# Substitutions in a nanobody against ribosome-binding factor A

Target, bacterial ribosome-binding factor A: MSGHRAERVSDALRAVIAELLAREIKDPRVGMVTLTAVEMTPDLKHARVFFSCLGDDAAHERTLAGLRSARGFIKAQATRQLGLRFAPDITFVFDPSLERAERLAVLLREDDQAHQVNDARVGEPPTDVDAPLAIKPRD

Starting nanobody, numbered sequentially: QVQLQESGGGLVQAGGSLRLSCAASGNTSSIGNMGWYRQAPGKEREFVAGIRGGFTNYADSVKGRFTISRDNAKNTVYLQMNSLKPEDTAVYYCAAVGILTPSGYWGQGTQVTVSS

Modelled complex:
Amino acid sequence: MSGHRAERVSDALRAVIAELLAREIKDPRVGMVTLTAVEMTPDLKHARVFFSCLGDDAAHERTLAGLRSARGFIKAQATRQLGLRFAPDITFVFDPSLERAERLAVLLREDDQAHQVNDARVGEPPTDVDAPLAIKPRD
Amino acid sequence: QVQLQESGGGLVQAGGSLRLSCAASGNTSSIGNMGWYRQAPGKEREFVAGIRGGFTNYADSVKGRFTISRDNAKNTVYLQMNSLKPEDTAVYYCAAVGILTPSGYWGQGTQVTVSS
Repeated sequence: MSGHRAERVSDALRAVIAELLAREIKDPRVGMVTLTAVEMTPDLKHARVFFSCLGDDAAHERTLAGLRSARGFIKAQATRQLGLRFAPDITFVFDPSLERAERLAVLLREDDQAHQVNDARVGEPPTDVDAPLAIKPRD
Repeated sequence: QVQLQESGGGLVQAGGSLRLSCAASGNTSSIGNMGWYRQAPGKEREFVAGIRGGFTNYADSVKGRFTISRDNAKNTVYLQMNSLKPEDTAVYYCAAVGILTPSGYWGQGTQVTVSS
């Protein structure tokens, strides 16, 4: 029962941050980012903002740095827009779900090649085991 | 669901230019980020350029030579590649992700080959 308010605020905070990423946060270090979840503590003083991004470890590091650089702005905008009494402390947490989905999609593409074309190089998986994207267009 | 289709790849001499296009179709209203990645043989796929709500970002290796742009009316993203070098040779992939929706999409890839 006490989690309903934190859950509603978490959902609203996620939407606010997404809007800020789309319209206000211009930092070029923020790459191909998506917000996967926001979890607030029941007292609304702390928020974990889970994000995923497409790319290698360097792209993840750059995106994290860009998000951290925008942290003060995000806190101020979220507090104002959501009517919070106190600005929540915000921690950005990497979520590898997009990379996991990409790894699956790459494996499916290699299967299609094996069925369609005489690809003699069998058995070597894609070099990156992270799974970034959920769904890809069929080739 | 979103489908991405790249075009514009090919063979070009060093110092030359190419323009890649990526047309998005399907439920494109959920997409907030589009971009380009590339993968050379034996190497990991690497980020090239991205565009998010009109804000652009680039890998250091292409900054100043490549320009990403977006035509929202056509749901198409472009990569203008100038001053091409042999090390730009790779398969270039279009990618799209939603900022709020944790889903992403890849195109099939287009080969760019830069000869010396």

All structures and binding effects are model predictions, and experiments might show otherwise.

## G98D

The G98D design was predicted to bind on par with the starting nanobody, which remained the current lead. This CDR3 position hydrogen-bonded to target Thr34 through its backbone, a contact available to either residue, and the carboxylate added no other.

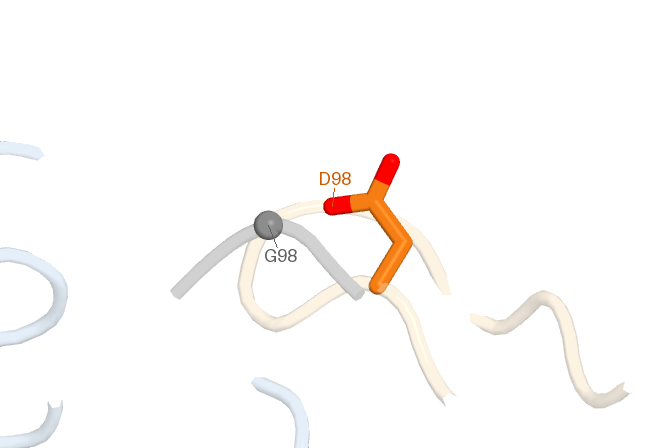
G98D, with the old residue gray and the new one orange; target residues, otherwise blue, are too distant to be drawn. Here and below, any dashes link polar atoms that lie close in one sampled model; the text follows the consensus of the predictions, so the two can differ.

## G35L and A96Y

Together, G35L and A96Y rendered predicted binding far weaker than the current lead's. Binder Gly35 (CDR1) and Ala96 (CDR3) had only grazed target Met32, and the new design could not be placed reliably. There may have been too little room for one or both larger side chains.

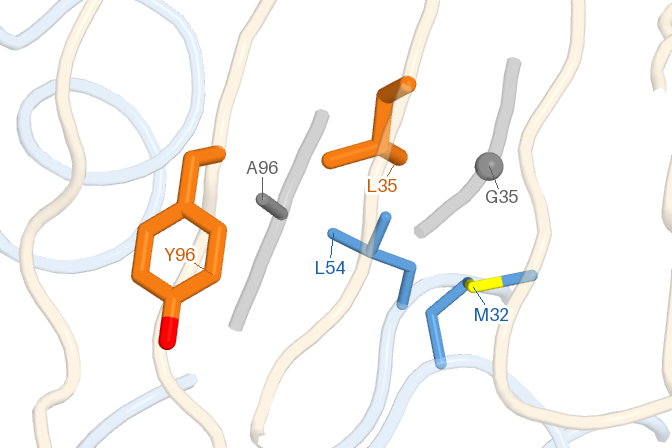
G35L and A96Y with target Met32 and Leu54.

## N33Y, G35S, P102I and Y105E

For the design combining N33Y, G35S, P102I and Y105E, computed binding deteriorated sharply. In the current lead, binder Asn33 lay against target Met32 and hydrogen-bonded to the Val33 backbone, while binder Pro102 rested on target Thr36. No dependable complex emerged, so the loss could not be traced to any one substitution.

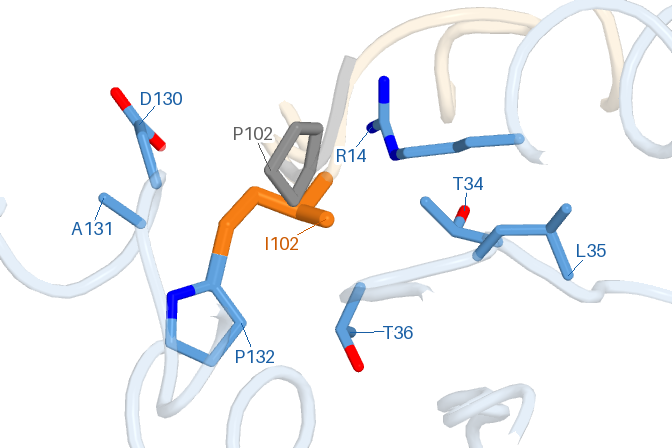
P102I with target Arg14, Thr34, Leu35 and Thr36.

## G104A

The G104A design was predicted to bind more tightly and became the current lead. In CDR3, Gly104 had only brushed target Leu98 and Leu133, whereas alanine packed against target Leu54. The binder shifted, moving its Val97 from target Met32 to Thr34. The methyl group plausibly helped by covering hydrophobic surface.

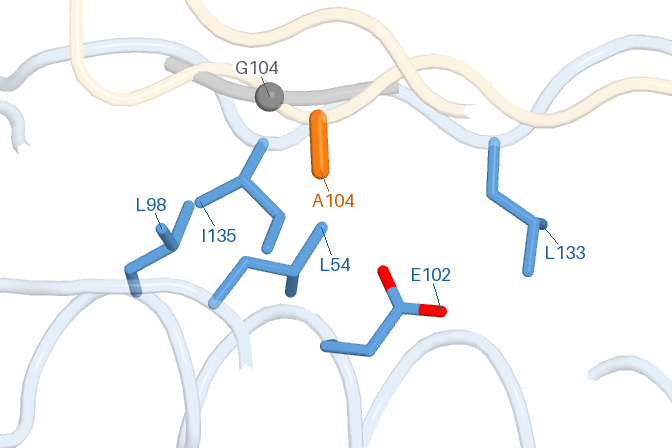
G104A with target Leu54, Leu98 and Leu133.

## N33D and L100F

N33D with L100F made the modelled binder less potent than the current lead. Binder Asp33 kept the contacts of asparagine. In CDR3, Phe100 retained the backbone hydrogen bond to target Arg14 but lay against Ala15 and Ala18 instead of Arg14 and Ala18. Contacts of binder Arg52 and Phe55 also changed, leaving the cause unresolved.

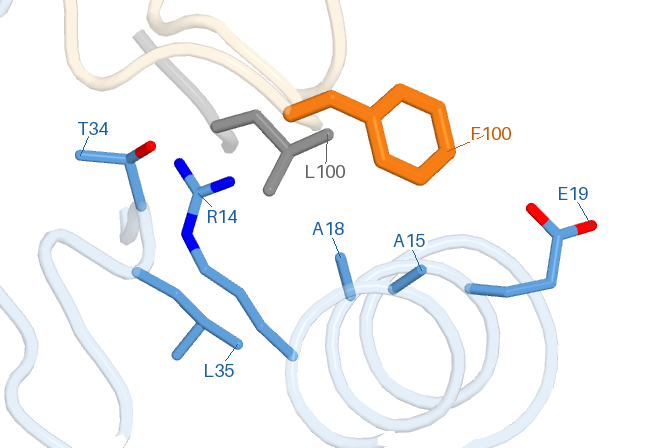
L100F with target Arg14, Ala15 and Ala18.

## S103G

For S103G, predicted binding persisted essentially unchanged, and the current lead was kept. Serine and glycine at this CDR3 position both merely skimmed target Leu98. Binder Val97 and Ile99 lost contacts with target Thr34 at no evident cost.

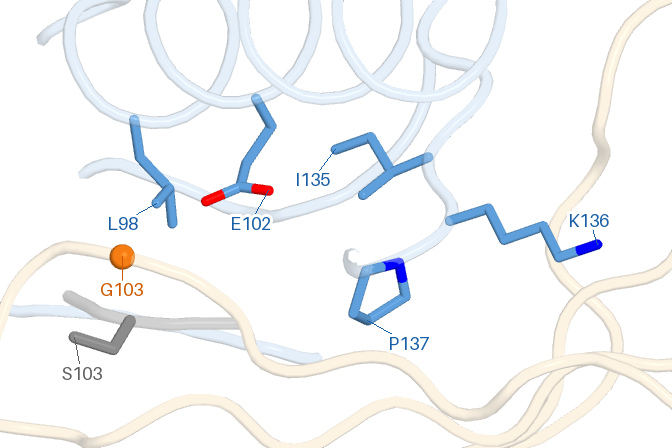
S103G with target Leu98 and Glu102.

## I99L and S103G

The design pairing I99L with S103G was computed to bind more tightly and became the current lead. Binder Leu99 kept the packing against target Leu21 and Ala22 and the main-chain bond with Leu35, but lost contact with Ala18 and Thr34. Binder Gly103 made no lasting contact. Since S103G alone had been neutral, I99L seemed to contribute in this setting, although the contacts did not explain how.

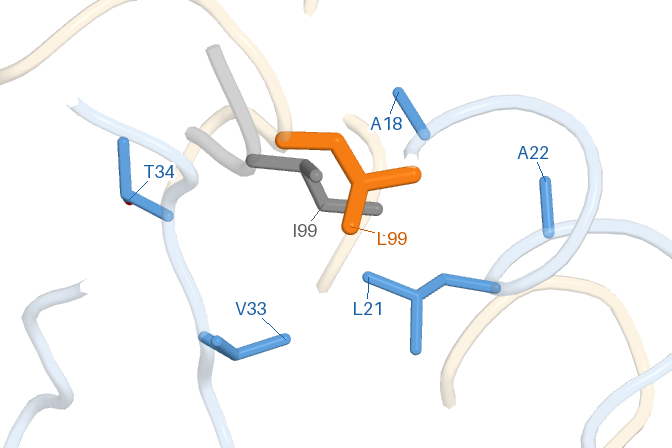
I99L with target Ala18, Leu21 and Ala22.

## G35M

G35M left the binder far less potent than the current lead in the prediction. The methionine reached from CDR1 to target Met32 and Leu54, but the binder's framework Tyr37 lost its packing against Met32 and its hydrogen bond to the Leu54 backbone. Binder Asn57 also left target Pro28. The added bulk apparently displaced existing contacts.

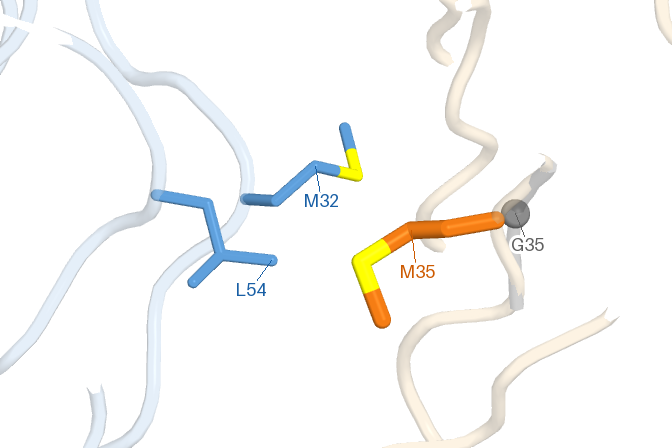
G35M with target Met32 and Leu54, the old binder overlaid on the new pose.

## V97L, G98E, L100A and G103N

With V97L, G98E, L100A and G103N in CDR3, predicted binding improved, and all four passed into the current lead. Binder Val97 had touched target Met32 and Leu54, whereas the longer leucine spanned Met32, Val33, Thr34 and Leu98. Binder Glu98 and Ala100 kept their backbone bonds, Asn103 made no stable contact, and Thr101 and Pro102 engaged target Thr34 and Thr36, respectively. Broader packing along this target strand may have helped, but no substitution was isolated.

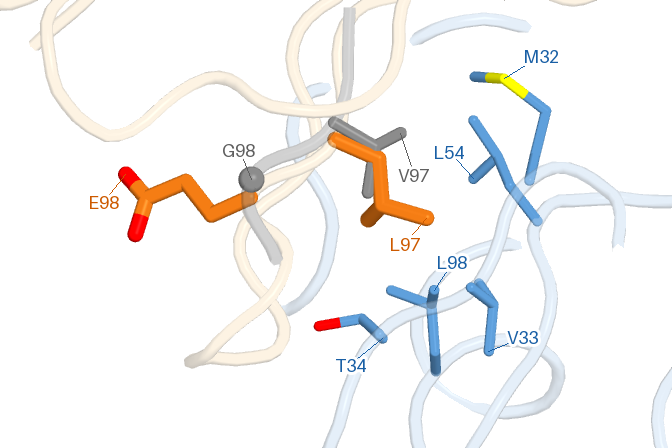
V97L and G98E with target Met32, Val33, Thr34 and Leu98.

## G50E

The G50E design was expected to bind more loosely than the current lead. In CDR2, Gly50 had scarcely reached target Met32, while glutamate met Gly31 and Met32 and hydrogen-bonded to the latter's backbone. However, binder Tyr37 lost its packing against target Met32 and Leu54, suggesting that a charged group was a poor exchange for aromatic contact.

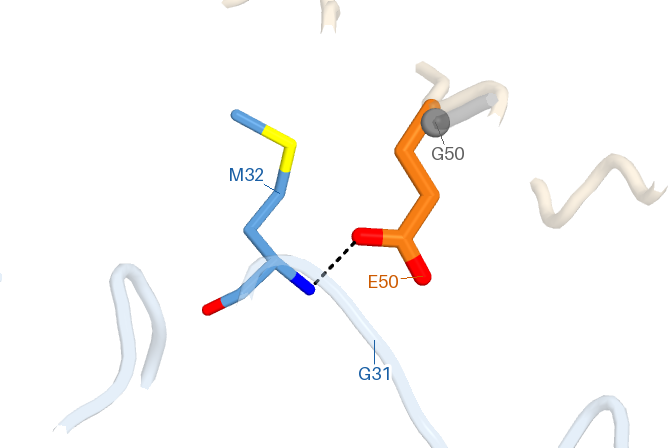
G50E with target Gly31 and Met32.

## L97Q

L97Q lowered predicted binding potency relative to the current lead. Binder Gln97 touched target Thr34 and Leu54 but gave up Met32, Val33 and Leu98. The polar amide probably suited this largely hydrophobic patch less well than leucine.

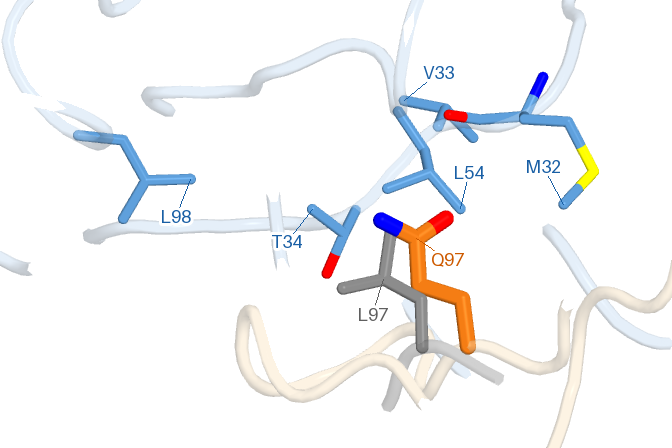
L97Q with target Met32, Val33, Thr34, Leu54 and Leu98.

## E98D, L99I, T101R and A104P

For the design carrying E98D, L99I, T101R and A104P, modelled binding fell below the current lead's. Binder Asp98 and Arg101 preserved backbone bonds to target Thr34, and binder Ile99 and Pro104 gained contacts, the latter with target Leu98 and Glu102. Meanwhile, binder Tyr37 and Leu97 parted from target Met32 and Val33, respectively, which may have outweighed the gains.

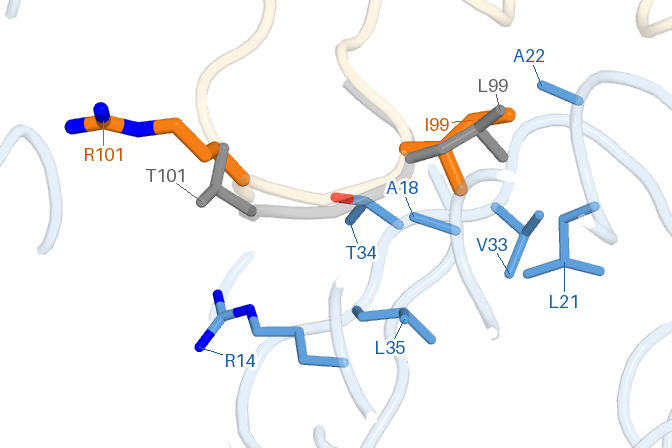
L99I and T101R with target Arg14, Ala18, Leu21 and Thr34.

## L99I

L99I alone left predicted potency about equal, and the current lead stood. Binder Ile99 regained target Ala18 and Thr34, while binder Leu97 replaced Ala104 against target Leu54. Either isomer thus seemed acceptable here, so any earlier advantage of leucine probably depended on its neighbors.

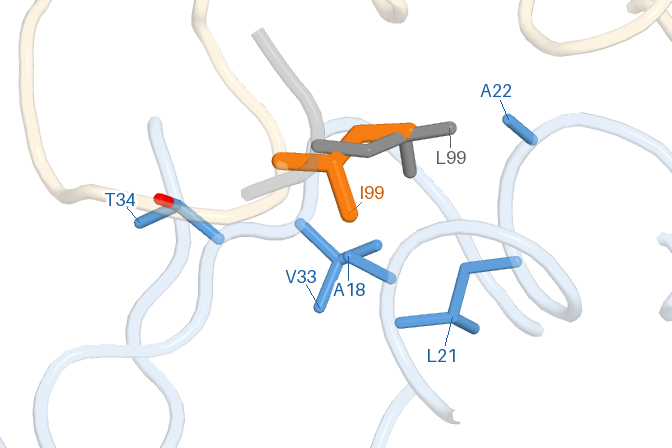
L99I with target Ala18, Leu21, Ala22 and Thr34.

## P102W

For P102W, computed binding dropped far below that of the current lead. The CDR3 tryptophan kept proline's contact with target Thr36 and added Ser97, so the contacts did not account for the loss. Proline's compact, constrained ring may have supported the loop's shape.

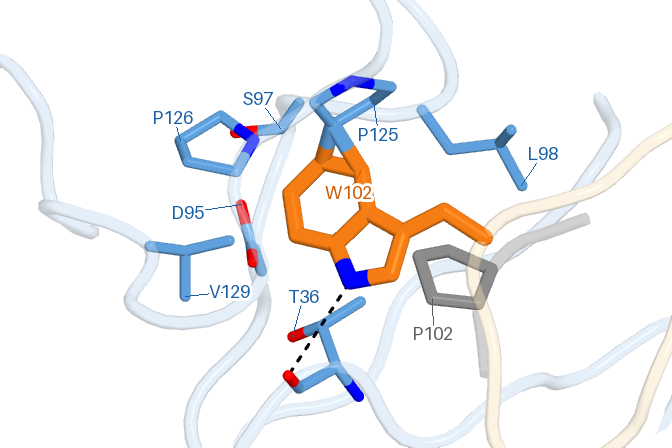
P102W with target Thr36, Asp95, Ser97 and Leu98.

## R52Q

The R52Q design was predicted to bind much more loosely than the current lead. From CDR2, Arg52 had hydrogen-bonded to the target backbone at Leu21, Ile25, Val30 and Gly31. Glutamine only touched target Met32, and binder Asn33 and Phe55 also lost contacts. The shorter amide presumably could not replace a guanidinium group donating to several carbonyls at once.

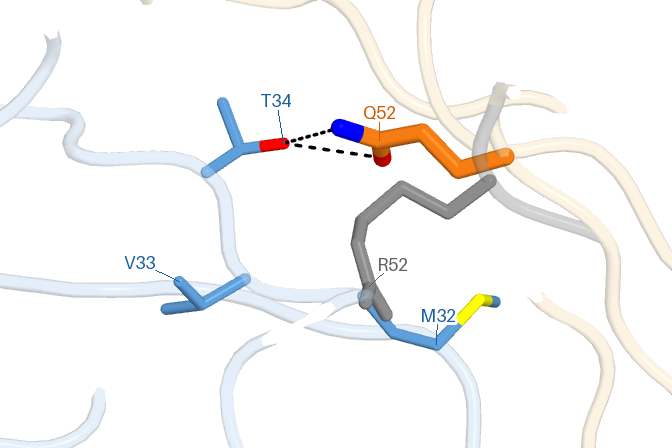
R52Q with target Met32, Val33 and Thr34, the old binder overlaid on the new pose.

## N33L, G50V, F55M and A100Y

N33L, G50V, F55M and A100Y together made the modelled binder far less potent than the current lead. Binder Leu33 lost the hydrogen bond to the target Val33 backbone. In CDR2, Phe55 had covered target Arg23 through Lys26, whereas methionine reached only Lys26. New contacts, including binder Val50 with target Met32 and binder Tyr100 with target Glu19, apparently did not compensate, though individual effects were not separable.

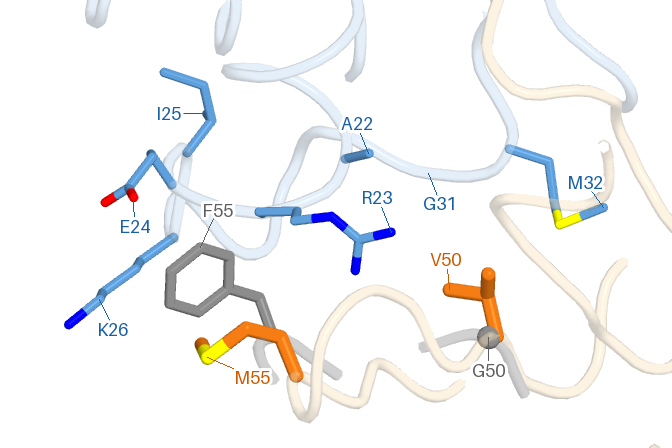
F55M and G50V with target Ala22 through Lys26, Gly31 and Met32.

## The final design and the target's preferences

The best design carried V97L, G98E, I99L, L100A, S103N and G104A, all in CDR3. It was predicted to bind far better than the starting nanobody, with a confidently modelled interface.

Final sequence: QVQLQESGGGLVQAGGSLRLSCAASGNTSSIGNMGWYRQAPGKEREFVAGIRGGFTNYADSVKGRFTISRDNAKNTVYLQMNSLKPEDTAVYYCAALELATPNAYWGQGTQVTVSS

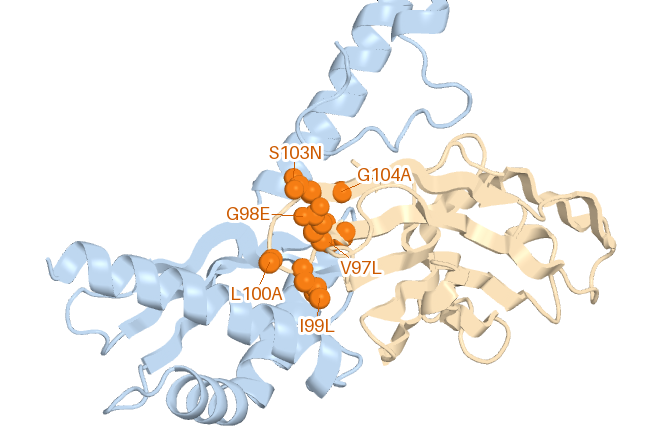
The final complex, with the target pale blue, the binder pale orange and side chains differing from the start as orange spheres.

The predictions favored keeping binder Arg52 and Asn33 for hydrogen bonds to the target backbone, aromatic Phe55 against target Arg23 through Lys26, and framework Tyr37 and Trp106 around target Leu54. In CDR3, they favored leucine at 97 across target Met32 through Thr34, leucine or isoleucine at 99 against target Leu21 and Ala22, proline at 102 and alanine at 104. Binder positions 98, 100 and 101 contributed mainly through their backbones.

The predictions disfavored bulk at binder positions 35 and 102, glutamate at 50, and glutamine at 52 or 97. Added contacts did not pay when binder Tyr37 lost its hold on target Met32.